# Nanobody recognition of a Paenibacillus receiver domain protein

The target was the cyclic-phosphate processing Receiver domain-containing protein from Paenibacillus.

Target sequence: MINVYLDDLRPCPKGFKLARSVEQCIDLMKAGPVNILSLDHDLGLGKATGYDLVKYMVEKGLYAKKEIIIHSANPIGRHLMWTLLHKHKPSHVKLSVRPQPLAFKI

Starting nanobody, numbered sequentially rather than by an antibody scheme: QWQLVESGGGLVQAGGSLRLSCTASGFTGIIDIAGWYRQTAGNEREWVAFIDSGGRTHYADSVKGRFTISRDNAKNTVYLQMNSLKPEDTAVYYCATYSKSGGRGYSWGQGTPVTVSS

Structure prediction before any mutation:
């Protein structure tokens, strides 16, 4: 199993495979089981968001096996993603909110 | 930049109804996500409802069955129909919108006060 980190700007944590877009994240999730999935909301101007990904995940029944982390600094985006995942995720999948600031966006 | 203008607030007796409107003035894009939040004095803003571009809606448990969020894209307007109002619904109601064409973050309105009396 792999861990996937969806973010267009932040450095990828150790032990995670980076996805820079919703499309890349879906490709990784379809290629094999994902243990931990860590998601941003804002992925660039005009790009599909983490909320778009969560809608797709609910529609297809496609989830991380152990844990979904929402690491977005966008409080509204986090809440939208949390609301949908909390309602629809399998009971054994942990849902965590761990915001990571965009401190180096000068 | 566009501006969000809320309207439709006021004083209403418990059990009554109000319809809030939020219009994106000067907006030329698509509202991808819209929501309503409310705030009482001394507290953080509380989420109430949101609606996405596909019409999917979500509600806070405290308002489910009483409130309905909707949108009219031709008018760039988001609505909150509030029925069976209770005194605890008293707050300033804020509209928030997100557009992929607007970059990161959400745009907020200035708020419309709602008072529900016993």
């Amino acid at each position: 199993m792999i861990n996937v980190y969806l973010d267009d700007l932040r450095p990828c944590p150790k032990g995670f495979k980076l996805a820079r877009s919703v499309e890349q994240c879906i490709d990784l999730m379809k290629a094999g089981p994902v243990n931990i999935l860590s998601l941003d909301h804002d992925l660039g101007l005009g790009k599909a968001t983490g909320y778009d990904l969560v809608k797709y995940m609910v529609e297809k029944g496609l989830y991380a096996k152990k844990e979904i982390i929402i690491h977005s600094a966008n409080p509204i985006g986090r809440h939208l993603m949390w609301t949908l995942l909390h309602k629809h995720k399998p009971s054994h999948v942990k849902l965590s909110v761990r915001p990571q600031p965009l401190a180096f966006k000068i | 930049q566009w501006q969000l203008v809320e309207s439709g607030g006021g004083l209403v007796q418990a059990g009554g109804s109000l319809r809030l409107s939020c219009t994106a003035s000067g907006f030329t894009g698509i509202i991808d996500i819209a929501g309503w939040y409310r705030q009482t004095a001394g507290n953080e803003r509380e989420w109430v409802a949101f609606i996405d571009s596909g019409g999917r809606t979500h509600y806070a448990d405290s308002v489910k069955g009483r409130f309905t969020i909707s949108r009219d894209n031709a008018k760039n307007t988001v609505y909150l129909q509030m029925n069976s109002l209770k005194p605890e619904d008293t707050a300033v109601y804020y509209c928030a919108t997100y557009s992929k064409s607007g970059g990161r973050g959400y745009s907020w309105g200035q708020g419309t006060p709602v008072t529900v009396s016993s």

All structures were predicted, and every effect reflects how a model scored the interface, not a measurement.

## Side chains of CDR2 and CDR3

The first mutant combined D52V in the binder's CDR2 with Y106V in CDR3. It scored below the template, meaning the best design so far, which was then the starting nanobody. An acid and an aromatic ring had each given way to a small, branched hydrocarbon. Neither design could be placed reliably on the target, so no contact explained the loss, and the template was kept.

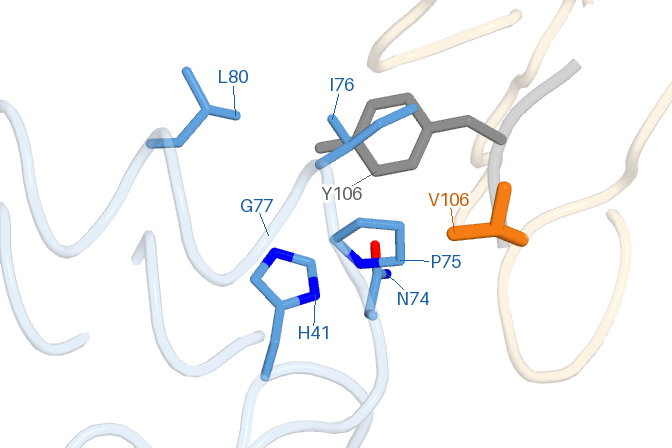
The binder's Y106V is shown with the old side chain in gray, the new one in orange and target residues, including Asn74, Pro75 and Ile76, in blue. These views use one predicted model apiece and draw its polar contacts as dashes; the discussion ignores those that don't recur across predictions.

K100N, in CDR3, was predicted to weaken binding. Asparagine is polar but lacks the reach and positive charge of lysine. Either property might have mattered, although the binding geometry was too uncertain to tell.

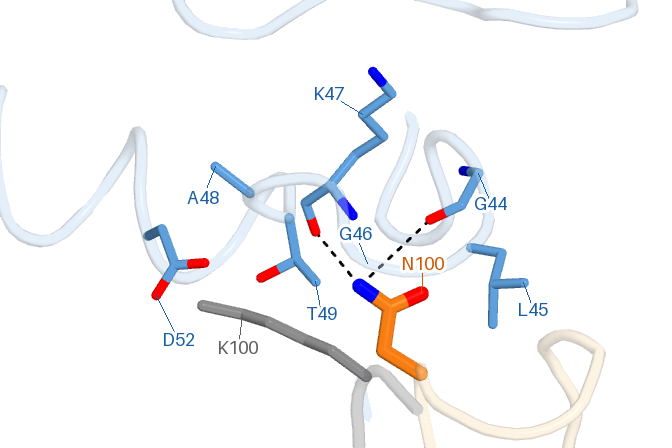
K100N is shown with the target stretch from Gly44 to Thr49 and target Asp52.

The CDR2 mutation F50M was predicted to be harmful. It kept the position hydrophobic while exchanging a flat, rigid ring for a flexible chain. This suggested that shape counted here, though there was no dependable model of the contacts.

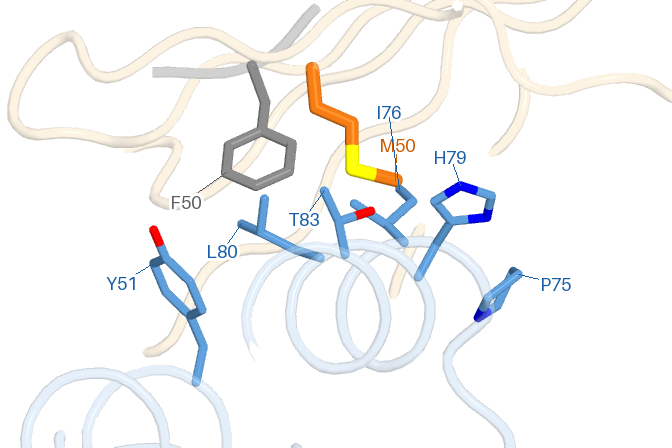
F50M is shown with target Ile76, His79 and Leu80.

With Y98L in CDR3, the nanobody scored below the template. Leucine offers neither the aromatic face nor the hydroxyl of tyrosine, and the unsettled complex did not reveal which was missed.

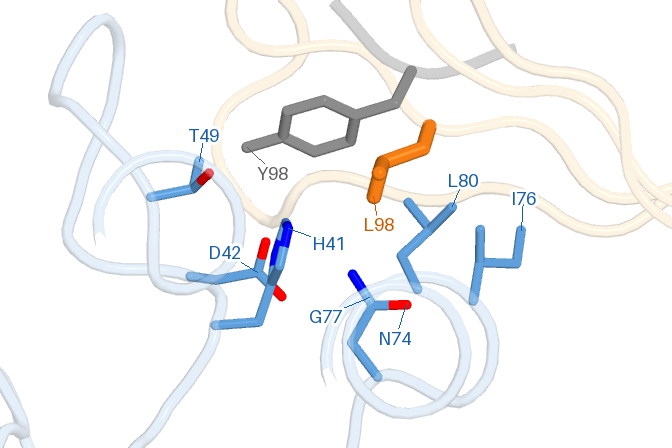
Y98L is shown with target His41, Asp42 and Thr49.

Y106W, further along CDR3, was predicted to weaken binding. A larger aromatic ring was apparently no advantage at this position, but the nanobody's placement remained too doubtful to identify a clash or a lost interaction.

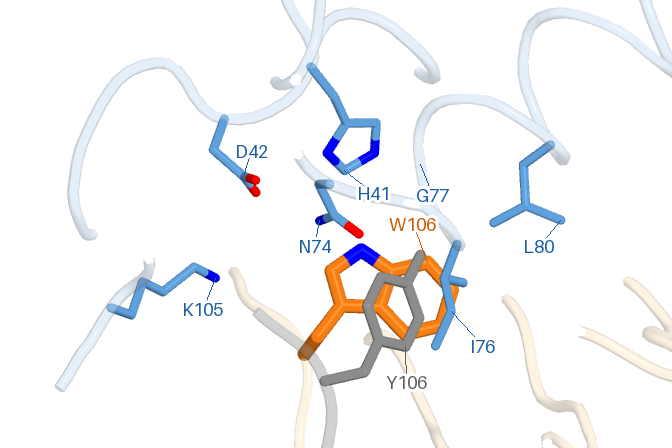
Y106W is shown with target His41, Asp42, Asn74 and Ile76.

## CDR1 and its neighbouring loops

I33V, in CDR1, was predicted to be harmless, scoring about level with the template. Valine is one carbon smaller than isoleucine and branches in the same way, which may be why it was tolerated. It brought neither a gain nor a well-defined complex, and the binder kept Ile33.

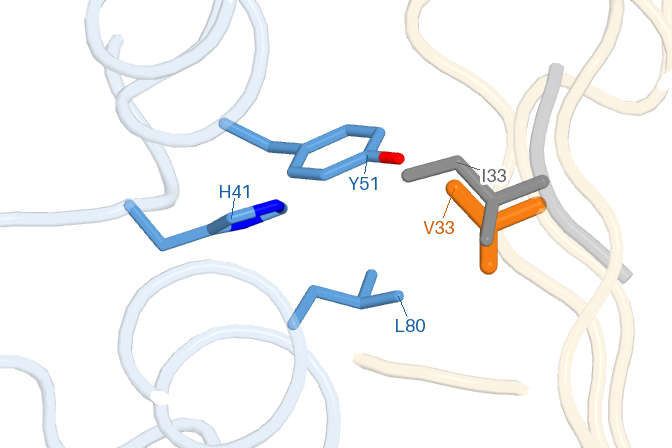
I33V is shown with target His41, Tyr51 and Leu80.

A mutant pairing D52Q in CDR2 with G102F in CDR3 scored below the template. One mutation replaced an acid with a longer, neutral amide, and the other put a bulky ring where there had been no side chain. Without trustworthy contacts or single mutants, their effects could not be separated.

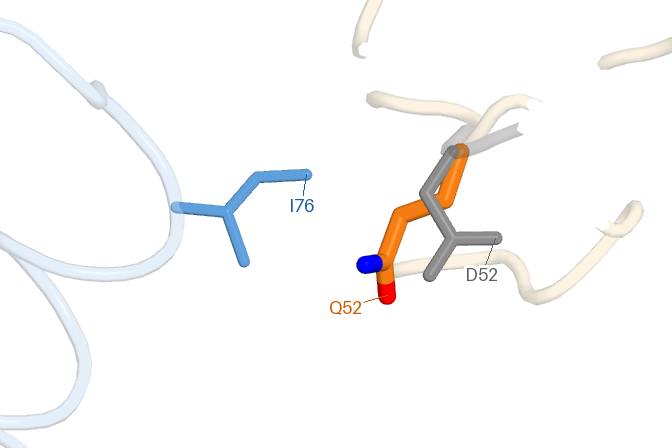
D52Q is shown with target Ile76, with the old binder laid onto the new pose.

Together, the CDR3 mutations Y98H and Y106H were predicted to be harmful. Both tyrosines became smaller, more polar rings. The result agreed with Y98L in suggesting a preference for Tyr98 in the binder, but position 106 could also have been responsible, and the structures were too uncertain to decide.

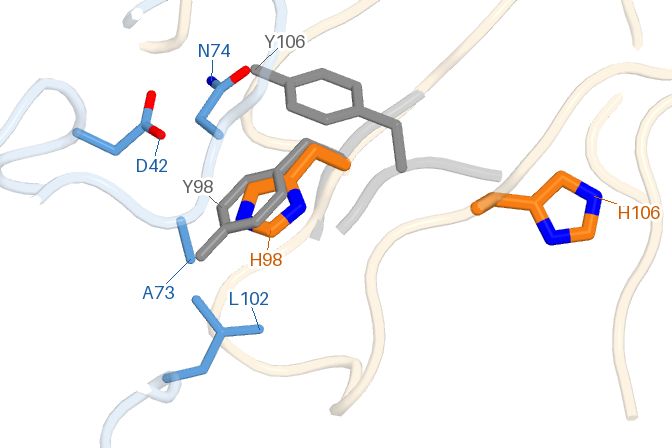
Y98H and Y106H are shown with target Asp42, Ala73 and Asn74, with the old binder laid onto the new pose.

D52N with R56L, both in CDR2, was predicted to weaken binding. The pair removed a negative and a positive charge, again without a credible binding arrangement. Each mutant lacking the binder's Asp52 had now lost ground, but each had also carried a second mutation. The starting nanobody remained the template.

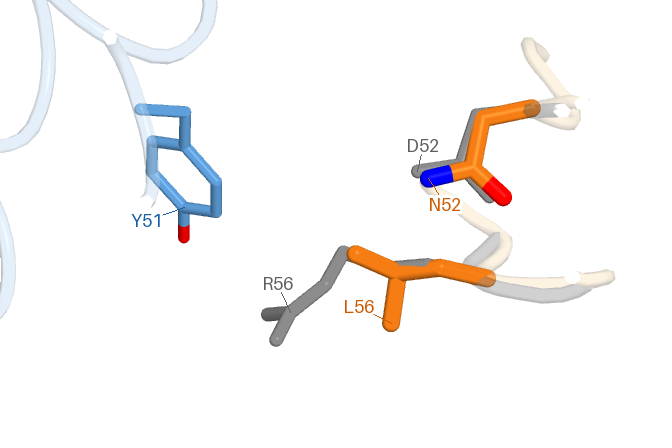
D52N and R56L are shown with target Tyr51, with the old binder laid onto the new pose.

H58F in CDR2 with G102L in CDR3 was predicted to strengthen binding, and this mutant became the template. The earlier design had no reliable contacts for comparison, but the nanobody now took up a defined position. Its Phe58 rested against Leu80, Thr83 and Leu84 on a target helix, a largely nonpolar patch that should suit phenylalanine better than the more polar histidine. The binder's Leu102 only grazed target Leu45. The contacts made Phe58 the likelier contributor, although neither mutation was tested alone.

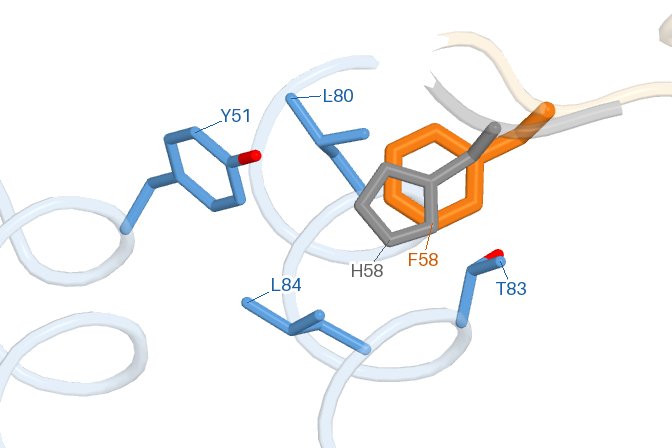
H58F is shown with target Tyr51, Leu80, Thr83 and Leu84.

## The target's acidic residues

R56K in CDR2 and R104W in CDR3 together scored far below the new template. The binder's Arg56 had made only glancing contact with target Tyr51, Lys55 and Leu84, and lysine preserved its charge. Its Arg104 had been much more engaged, forming a salt bridge with target Asp8, lying against Leu9 and Asp42, and hydrogen bonding to the Asp42 backbone. The mutant no longer had a dependable placement. Because tryptophan cannot form that salt bridge, losing Arg104 was the more plausible cause, though not an isolated one.

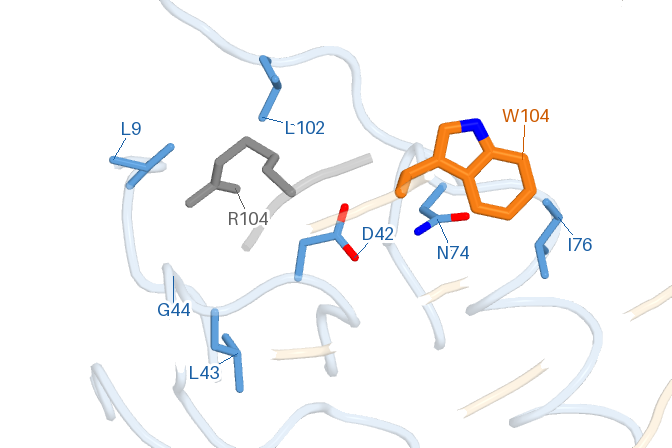
R104W is shown with target Leu9, Asp42 and Leu43, with the mutant laid onto the template's pose.

The CDR3 pair K100L and L102G was predicted to be very harmful. In the template, Lys100 had formed a salt bridge with target Asp52, leaned on Thr49 and shared a backbone-to-backbone hydrogen bond with Gly46. Leucine removed the charge, while the return to glycine at binder position 102 gave up a light contact with target Leu45 and probably loosened the loop. Either could have contributed to the mutant's poorly defined complex, and neither was kept.

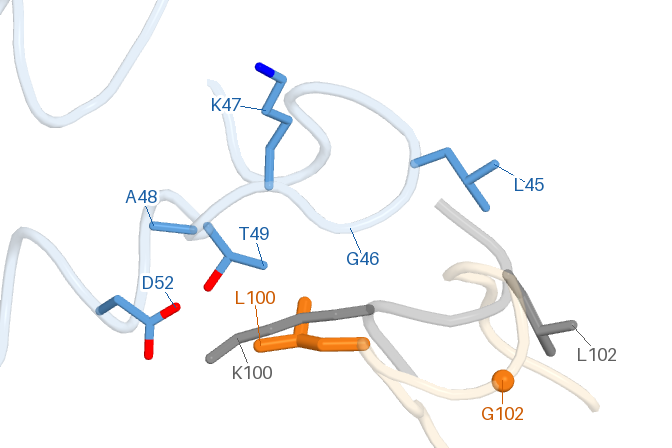
K100L and L102G are shown with target Leu45, Gly46, Thr49 and Asp52, with the mutant laid onto the template's pose.

## The helix around target Leu80

Combining I33L in CDR1 with G105E in CDR3 was predicted to weaken binding greatly. The binder's Ile33 had sat against target Leu80, and the backbone of its Gly105 had hydrogen bonded to target Asp42. The mutant's contacts could not be assigned with confidence. A glutamate next to Asp42 could bring both crowding and charge repulsion, although the different branching of Leu33 may also have cost the binder something.

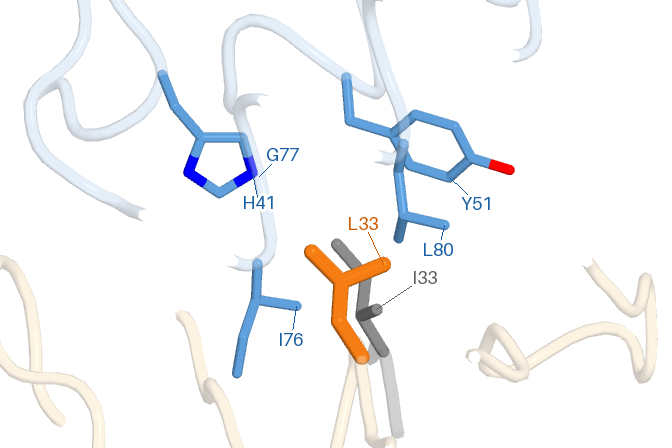
I33L is shown with target His41, Tyr51, Ile76 and Leu80.

I33Q with G105Y, at the same two positions, scored far below the template, which stayed unchanged. Glutamine brought a polar amide to a site that had faced target Leu80, and tyrosine added a large ring where the binder's backbone had approached target Asp42. The defined binding arrangement was again lost. A need for glycine at position 105 would account for both mutants, but both had also altered position 33.

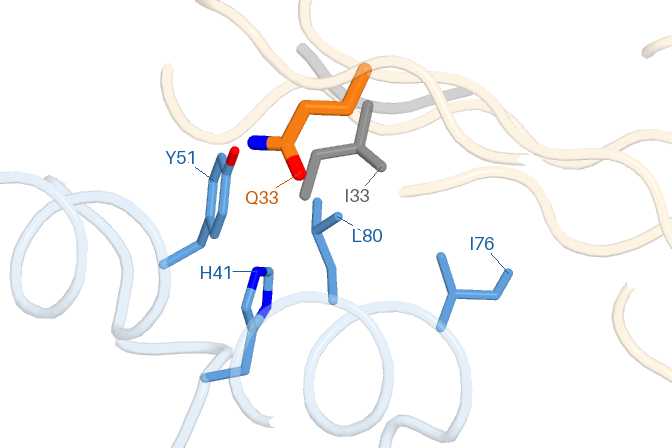
I33Q is shown with target His41, Tyr51, Ile76 and Leu80, with the mutant laid onto the template's pose.

F50L in CDR2 with L102T in CDR3 was predicted to be harmless, leaving the score about the same. The binder's Phe50 had covered target Ile76, His79 and Leu80, whereas Leu50 reached only the latter two. New contacts, from binder Ile33 to target Ile76 and from binder Tyr98 to target Asp42, may have compensated. Threonine brushed target Leu45 as lightly as leucine had. A ring at binder position 50 thus seemed dispensable here, though the contacts did not explain why methionine had fared worse in the starting design. The pair was not carried forward.

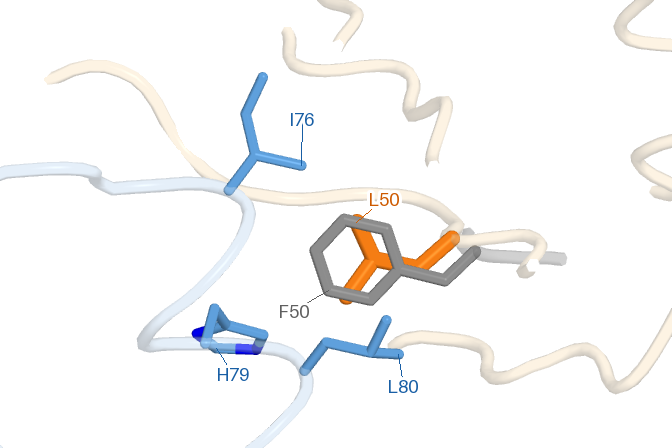
F50L is shown with target Ile76, His79 and Leu80.

## CDR3 along the target's loops

Y106P, in CDR3, was predicted to be very helpful, and the mutant became the template. Proline lay against the same target residues as tyrosine had: Asn74, Pro75 and Ile76, where a loop enters the helix. The additions came elsewhere. Binder Ile33 reached target Ile76, binder Tyr98 met target Asp42, and binder Gly103 formed a backbone-to-backbone hydrogen bond with target Gly44.

Proline restricts the backbone, so it may have held CDR3 in a shape that fitted the target more closely. Tryptophan, valine and histidine, tried earlier without benefit, offer no such constraint. The new Ile33 and Tyr98 contacts had also appeared in the neutral mutant carrying F50L and L102T, so they may not have been the whole explanation.

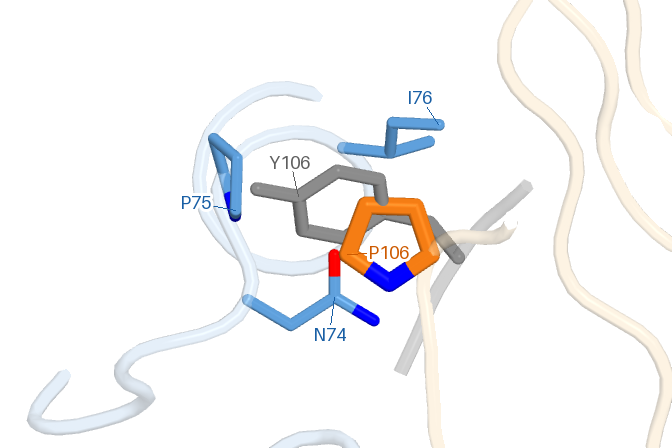
Y106P is shown with target Asn74, Pro75 and Ile76.

K100I, in the same loop, scored far below this template and was not retained. The binder's Lys100 had engaged target Gly46 through its backbone, rested on Thr49 and paired with Asp52, whereas the isoleucine mutant had no reliable position on the target. Here the loss belonged to a single mutation. Asparagine, leucine and isoleucine all lack lysine's long, positively charged side chain, so a need for the salt bridge would fit every mutant at this position.

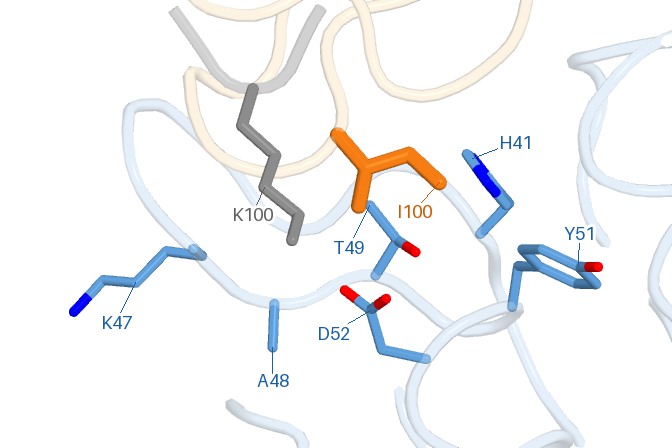
K100I is shown with target Lys47, Thr49 and Asp52, with the mutant laid onto the template's pose.

## The interface as a whole

The best design carried H58F, G102L and Y106P. It scored far above the starting nanobody, and its interface was predicted with moderate confidence.

Final sequence: QWQLVESGGGLVQAGGSLRLSCTASGFTGIIDIAGWYRQTAGNEREWVAFIDSGGRTFYADSVKGRFTISRDNAKNTVYLQMNSLKPEDTAVYYCATYSKSLGRGPSWGQGTPVTVSS

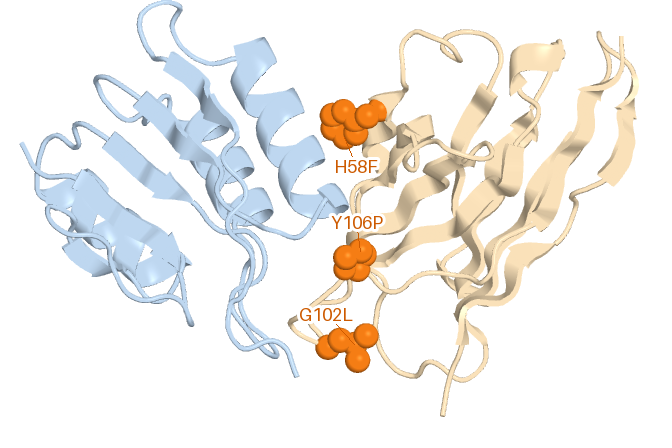
The final complex is shown with the target in pale blue, the binder in pale orange and the side chains introduced by H58F, G102L and Y106P as orange spheres.

The predictions favored a binder that covered the target helix from Pro75 to Leu84 with nonpolar side chains. Binder Phe58 met target Leu80, Thr83 and Leu84, while binder Ile33 and Phe50 shared target Ile76 and Leu80. The binder's Tyr37 and Ala96 also touched target Ile76, and its Trp47 lay on target His79, though these three were never varied. At the start of the helix, a compact, rigid proline at binder position 106 was strongly preferred to tyrosine.

Across the target's polar surface, the predictions favored long, positive side chains and close backbone contact. Binder Lys100 paired with target Asp52 and binder Arg104 with target Asp8, while the binder's Gly103 and Gly105 hydrogen bonded to target Gly44 and Asp42, respectively. Also worth keeping were the binder's aromatic Tyr98, against target His41, Asp42 and Thr49, and probably its Asp52, hydrogen bonded to target Tyr51.

There appeared to be some latitude for valine at binder position 33, and for leucine at 50 together with threonine at 102. The clearest change to avoid was an uncharged replacement for Lys100, and the starting design also disfavored Met50, Leu98 and Trp106. On the less direct evidence of paired mutations, the predictions argued against removing the binder's Arg104 or placing a bulky or acidic side chain at position 105.